# Nanobody replacements at a helix and strand surface of SepF

A methionine on a helix of the cell division protein SepF, from Thermogymnomonas acidicola, marks the center of this site. With nearby strand residues it forms a hydrophobic patch, flanked by a helix glutamate and a loop rich in basic side chains.

Target sequence: MPLFRRRGQEESQREPRRFIDLNDVKVEDEEERPVSYVRVAEVRRTDDLGRVRDLVHSGNIVIVDCTLVSSDEVVLKRIMDEMRIISRDANGDVAGLSKSLFVLTPQGIKIDRNKIRSQV

Starting nanobody: EVQLQASGGGLVQAGGSLRLSCAASGSVSGILSWAWYRQSPGKERELVAKSSDGSTYYADSVKGRFTISNDAAKNTVDLQMNSLKPEDTAVYYCNADVFFLDDLDFEIRNVWGQGTQVTVSS

In the starting design, Phe99, Phe106 and Ile108 of the binder's CDR3 surround that methionine, Met80. Binder Leu104 makes a backbone hydrogen bond with target Gly96, and binder Asp105 pairs with target Arg113. The helix glutamate, Glu73, meets binder Leu32, Lys50, Ser52 and Asp97.

Every structure and every effect on binding here is computed, not measured. Each mutant is compared with its parent, the best design up to that point.

## 1. F99N/E107Q

F99N/E107Q is predicted to impair binding severely. In the parent, binder Phe99 rests against target Met80, Ser98, Lys99 and Phe102, while Glu107, also in CDR3, only grazes target Met80 and Arg84. The mutant has no reliable pose. Trading the well-packed ring for a small amide is the likelier cause, though the two replacements are not separated here.

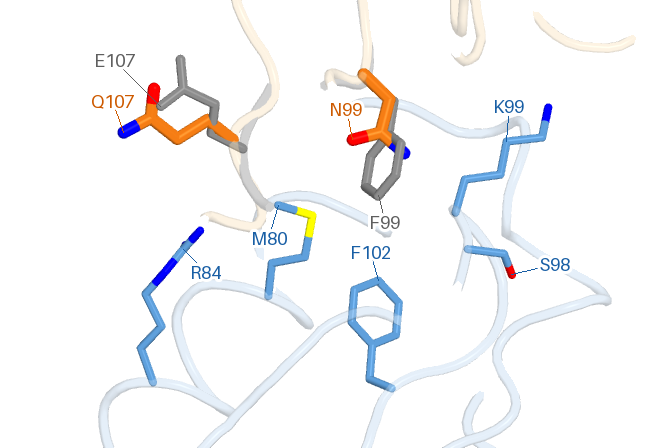
F99N/E107Q laid onto the parent's pose, with old side chains gray, new ones orange, and target Met80, Arg84, Ser98, Lys99 and Phe102 blue. Dashes in these pictures mark polar contacts in a single prediction; some don't hold up in repeat predictions, and the text doesn't count them.

## 2. D53P/F106Y

Predicted affinity falls with D53P/F106Y. The parent's Asp53, in CDR2, shares a backbone hydrogen bond with target Ser71, and its Phe106 lies between the target's helix (Met80, Arg84) and strands (Val94, Ala95, Gly96, Phe102). Proline removes a backbone NH and tyrosine adds a hydroxyl to a largely nonpolar spot. Either could be responsible, and the mutant's placement is uncertain.

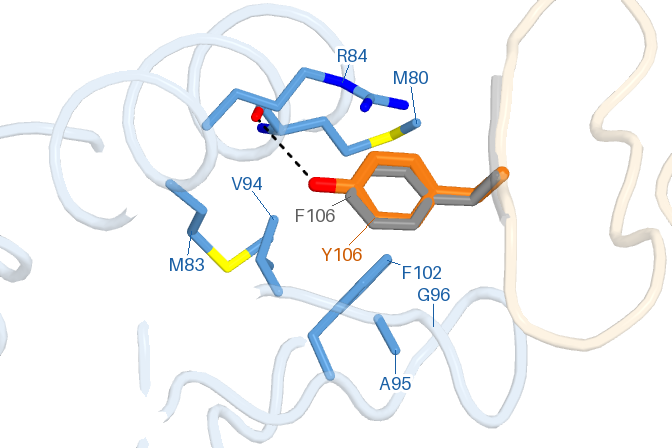
F106Y among target Met80, Arg84, Val94, Gly96 and Phe102.

## 3. K50H

K50H is expected to be a weaker binder. Lys50 in CDR2 forms a salt bridge with target Glu73, which histidine hardly reaches. The shorter, mostly neutral side chain probably leaves that carboxylate less well compensated.

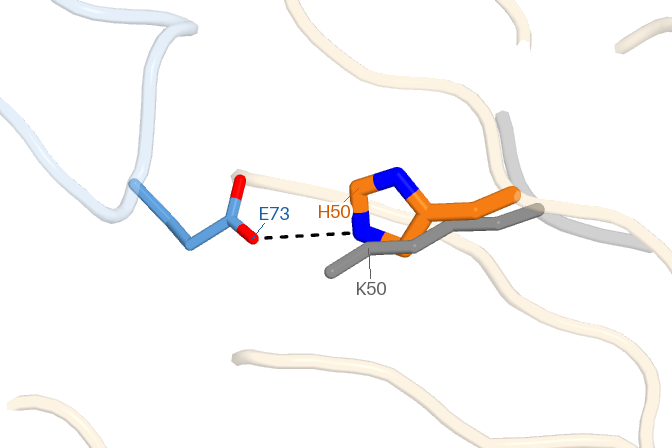
K50H beside target Glu73.

## 4. F106I

F106I is strongly disfavored by the calculation. No dependable complex emerges once this CDR3 ring is removed from between target Met80, Arg84 and the strands. Isoleucine is also hydrophobic, so the pocket appears to need the reach and flat shape of phenylalanine as well.

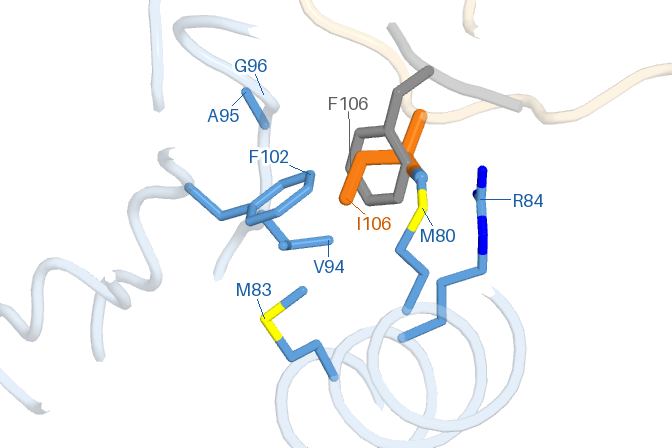
F106I with target Met80, Arg84, Val94, Gly96 and Phe102.

## 5. D103W

D103W leaves predicted affinity about the same. Asp103 in CDR3 only skims the target's basic loop, whereas tryptophan lies against Arg113 and Lys115 and hydrogen bonds to the Arg113 backbone. Binder Leu32 and Leu101 also gain contact with target Lys99 and Ser98, respectively. The contacts do not explain the lack of benefit, and the parent is retained.

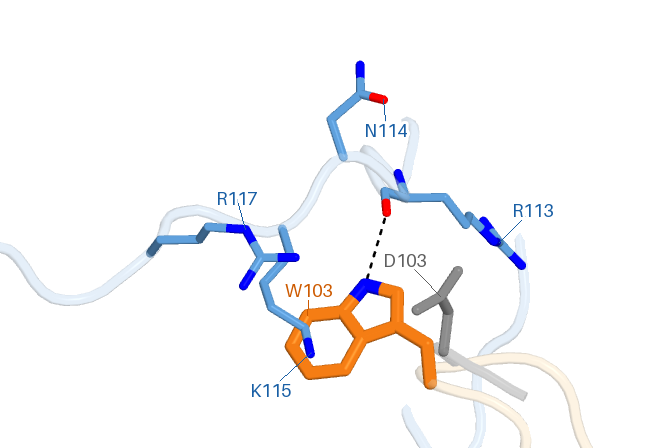
D103W near target Arg113, Asn114, Lys115 and Arg117.

## 6. F99K

Predicted affinity falls sharply with F99K. A flexible, charged chain replaces the binder ring that covers target Met80 and Phe102, and the mutant cannot be placed with confidence. Lost aromatic packing is a plausible cause, perhaps compounded by repulsion from target Lys99.

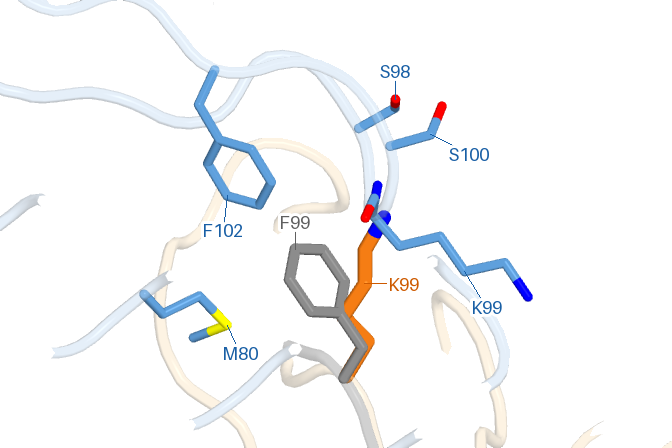
F99K laid onto the parent's pose, with target Met80, Ser98, Lys99 and Phe102.

## 7. L101K/F106Y

L101K/F106Y is expected to be a much weaker binder. In the parent's CDR3, Leu101 lies along target Gly96 and Leu97, and Phe106 fills the pocket by Met80. The mutant yields no trustworthy pose. It fares worse than D53P/F106Y, which hints that lysine is unwelcome on the strand, but neither pair isolates the tyrosine's effect.

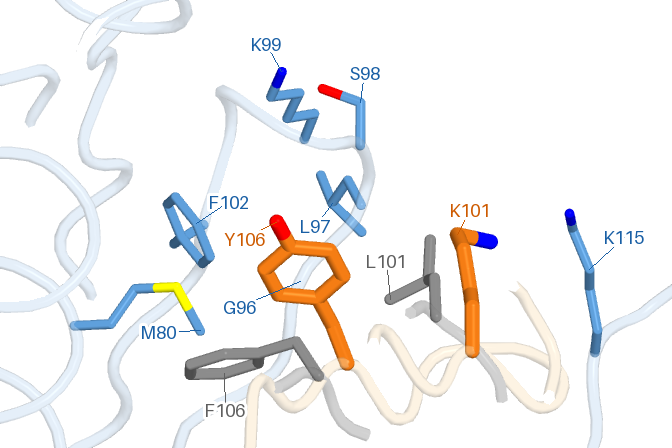
L101K/F106Y with target Met80, Gly96, Leu97, Phe102 and Lys115.

## 8. F99E/I108A

F99E/I108A is predicted to diminish binding greatly. Both original CDR3 residues touch target Met80, and binder Ile108 also covers Leu76 and Lys77 on the same helix. Adding a charge at one position and truncating the other probably dismantles much of the hydrophobic interface, although there is no credible pose to inspect.

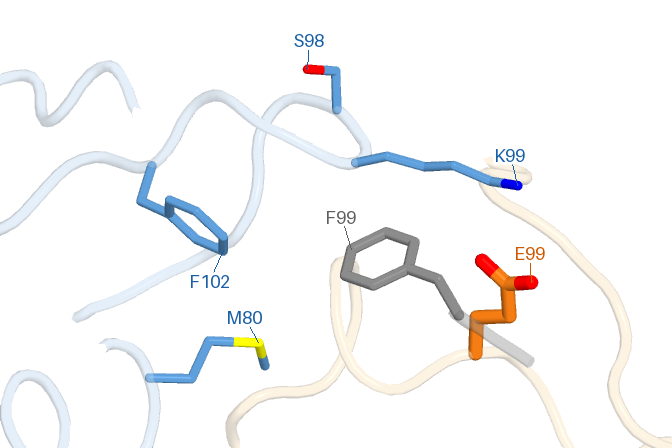
F99E facing target Met80, Ser98, Lys99 and Phe102.

## 9. D105P

The calculation heavily disfavors D105P. The parent's Asp105 forms a salt bridge with target Arg113, which proline cannot make, and the mutant's binding mode is unresolved. Proline may also distort CDR3 between Leu104 and Phe106, both of which sit on the target's strand.

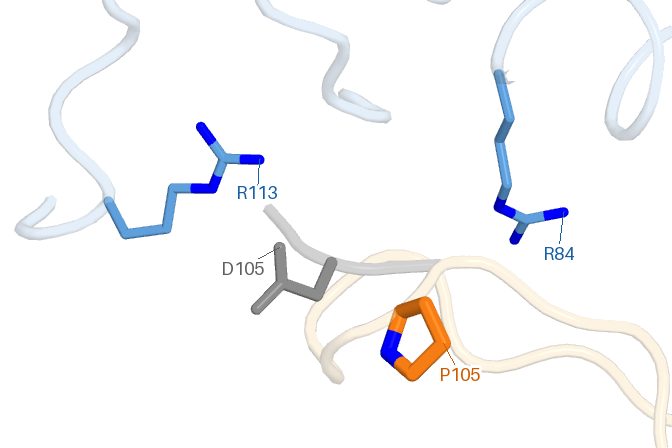
D105P laid onto the parent's pose, with target Arg84 and Arg113.

## 10. F99L

F99L is predicted to impair binding greatly. Leucine keeps this CDR3 position nonpolar, yet gives no convincing complex. The surface around target Met80 and Phe102 seems to call for the size and shape of an aromatic ring, a reading that also fits the asparagine, lysine and glutamate mutants.

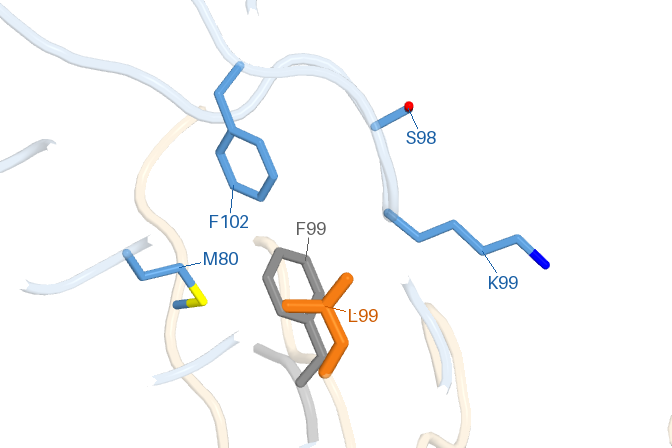
F99L beside target Met80, Ser98, Lys99 and Phe102.

## 11. F99G

With F99G, predicted affinity drops steeply. Glycine offers no side chain to target Met80 or Phe102 and may loosen CDR3. As with the other replacements of binder Phe99, the pose is uncertain, consistent with loss of the ring being the shared problem.

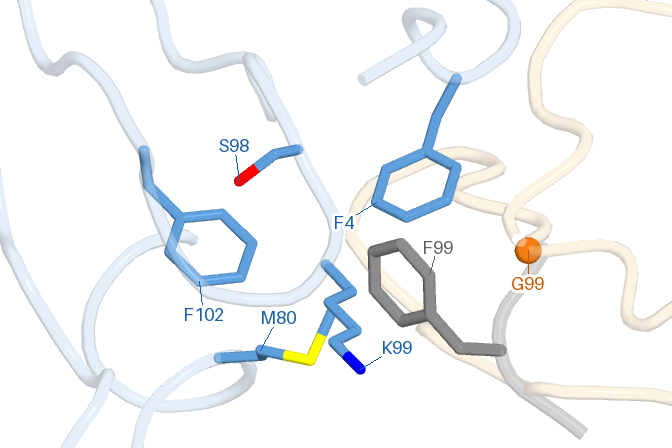
F99G with target Met80, Ser98, Lys99 and Phe102.

## 12. I108Q

I108Q is expected to be a far weaker binder. Ile108 in CDR3 leans on target Leu76, Lys77 and Met80, and the mutant finds no well-defined position. A polar amide is presumably a poor partner for the nonpolar parts of this helix face.

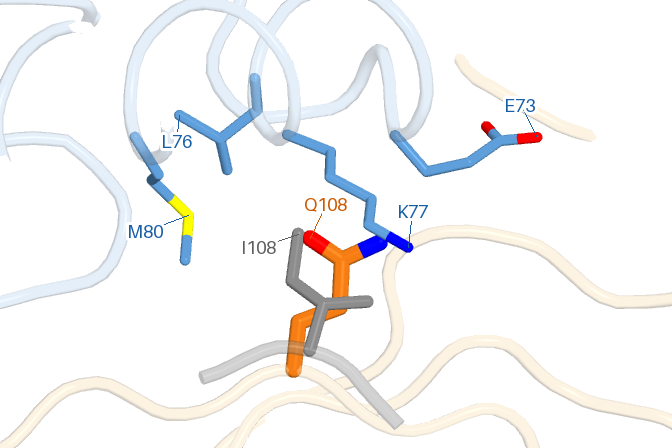
I108Q laid onto the parent's pose, with target Glu73, Leu76, Lys77 and Met80.

## 13. I108W

I108W is predicted to diminish binding. Tryptophan keeps the contact with target Lys77 but gives up Leu76 and Met80. Binder Asp97 trades its packing against target Glu73 for a salt bridge with Lys77, while binder Leu32 and Asp53 lose touch with target Leu76 and Asp72, respectively. The bulky ring seems to shift the nanobody on the helix, suggesting that size matters here alongside hydrophobicity.

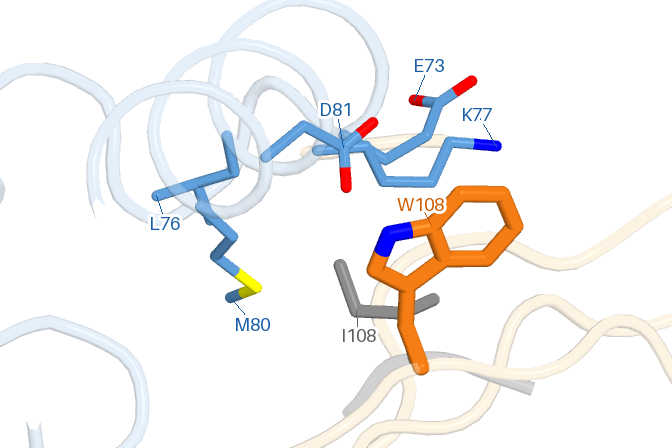
I108W against target Glu73, Leu76, Lys77, Met80 and Asp81.

## 14. D97H

D97H is predicted to improve binding. Asp97 in CDR3 holds a negative charge close to target Glu73, whereas histidine keeps the packing and hydrogen bonds to the glutamate. Relief of charge repulsion is the likely benefit.

The surroundings also rearrange. Binder Ser33 gains a hydrogen bond to Glu73, binder Lys50 and Ser52 lose their bonds to it, and binder Asp53 loses its backbone bond to target Ser71. The mutant becomes the parent.

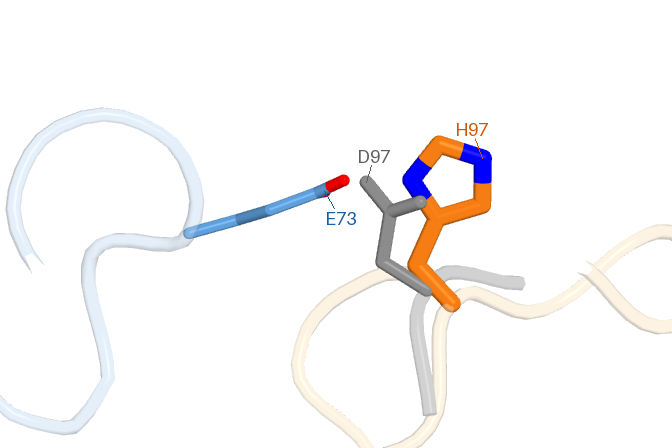
D97H next to target Glu73.

## 15. L32S

L32S is disfavored by the calculation. Leu32 in CDR1 lies against target Glu73 and Leu76. Serine still touches Glu73 and hydrogen bonds to the backbones of Ser70 and Glu73, but leaves Leu76. Binder His97 loses its hydrogen bond to Glu73, while binder Lys50 regains its salt bridge and Ile108 contacts target Leu76. These gains apparently do not repay the lost leucine packing and histidine bond.

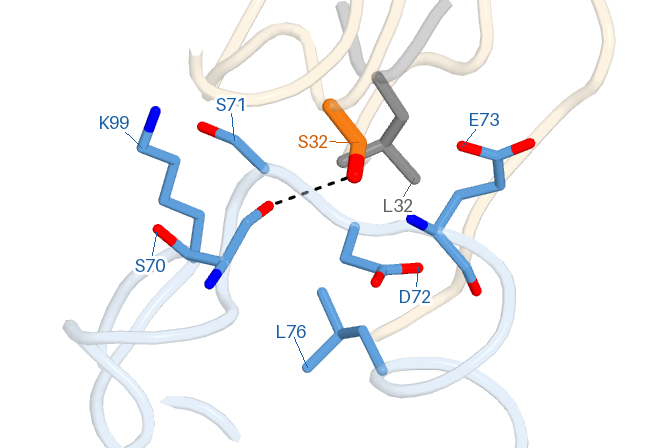
L32S with target Ser70, Glu73, Leu76 and Lys99.

## 16. I31E/D105Y

Predicted affinity falls with I31E/D105Y. Position 31 in CDR1 only brushes target Lys99 with either side chain. Tyr105 in CDR3 rests against target Arg113 but cannot supply aspartate's salt bridge, and binder Lys50 again pairs with target Glu73. The lost charge pair is the likelier cause and would fit D105P too, though Glu31 may contribute.

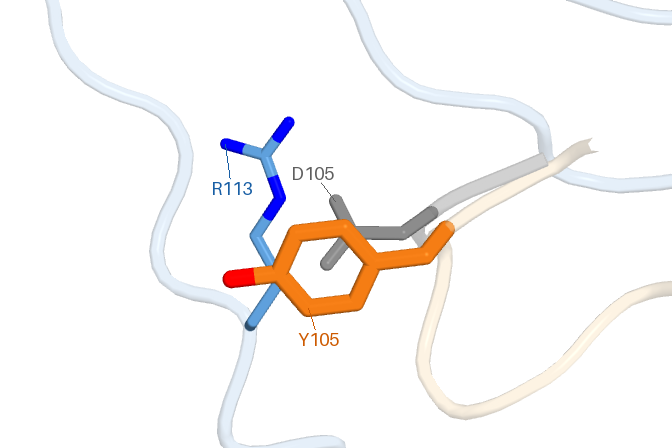
D105Y beside target Arg113.

## 17. S29D/L104V

S29D/L104V is expected to be a stronger binder. Position 29 in CDR1 has no consistent target contact before or after. Val104 in CDR3 preserves leucine's packing against target Ala95 and Arg113 and its backbone hydrogen bond with Gly96. The neighboring binder Asp103 now contacts target Asn114 and Lys115 and hydrogen bonds to the Lys115 backbone.

Valine's preference for an extended backbone may help settle CDR3 against the target, but neither replacement is tested alone. Both are carried forward.

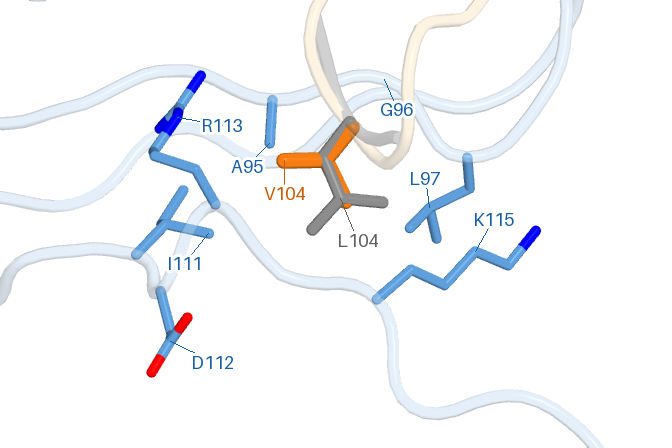
L104V among target Ala95, Gly96, Leu97, Arg113 and Lys115.

## The resulting design

The best design overall is S29D/D97H/L104V. It is predicted to bind far better than the starting nanobody, and its interface is modelled with moderate confidence.

Final sequence: EVQLQASGGGLVQAGGSLRLSCAASGSVDGILSWAWYRQSPGKERELVAKSSDGSTYYADSVKGRFTISNDAAKNTVDLQMNSLKPEDTAVYYCNAHVFFLDDVDFEIRNVWGQGTQVTVSS

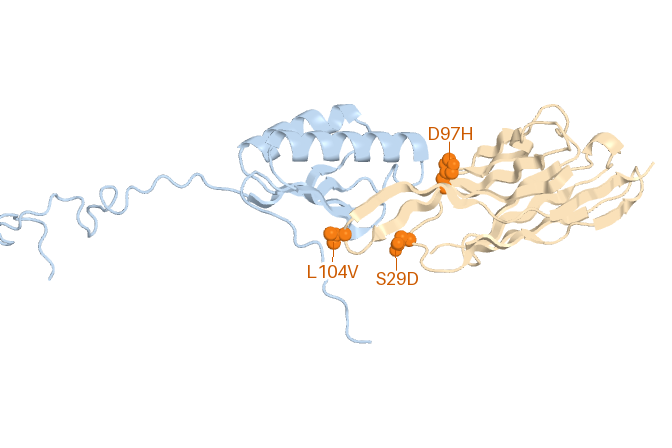
The final complex, with SepF pale blue, the nanobody pale orange, and the side chains changed by S29D/D97H/L104V as orange spheres.

## What SepF wants from a binder

The predictions favor a closely fitted hydrophobic CDR3 around target Met80, with phenylalanine at binder positions 99 and 106 and a compact isoleucine at 108. Leucine at 32 extends this packing along the helix. On the strand, they favor keeping Leu101 and the backbone bond from position 104 to target Gly96, with Val104 preferred when accompanied by Asp29.

At the edges, they favor complementary polar groups. Binder Asp105 pairs with target Arg113, and in the final model binder Asp103 pairs with target Arg117. Facing target Glu73, position 97 does better with a hydrogen-bonding histidine than with aspartate.

The predictions argue against aliphatic substitutes for either phenylalanine, polar residues or glycine at 99, polar or oversized residues at 108, proline at 105, serine at 32 and, in the starting design, histidine at 50. Extra contacts alone are no assurance of higher predicted affinity.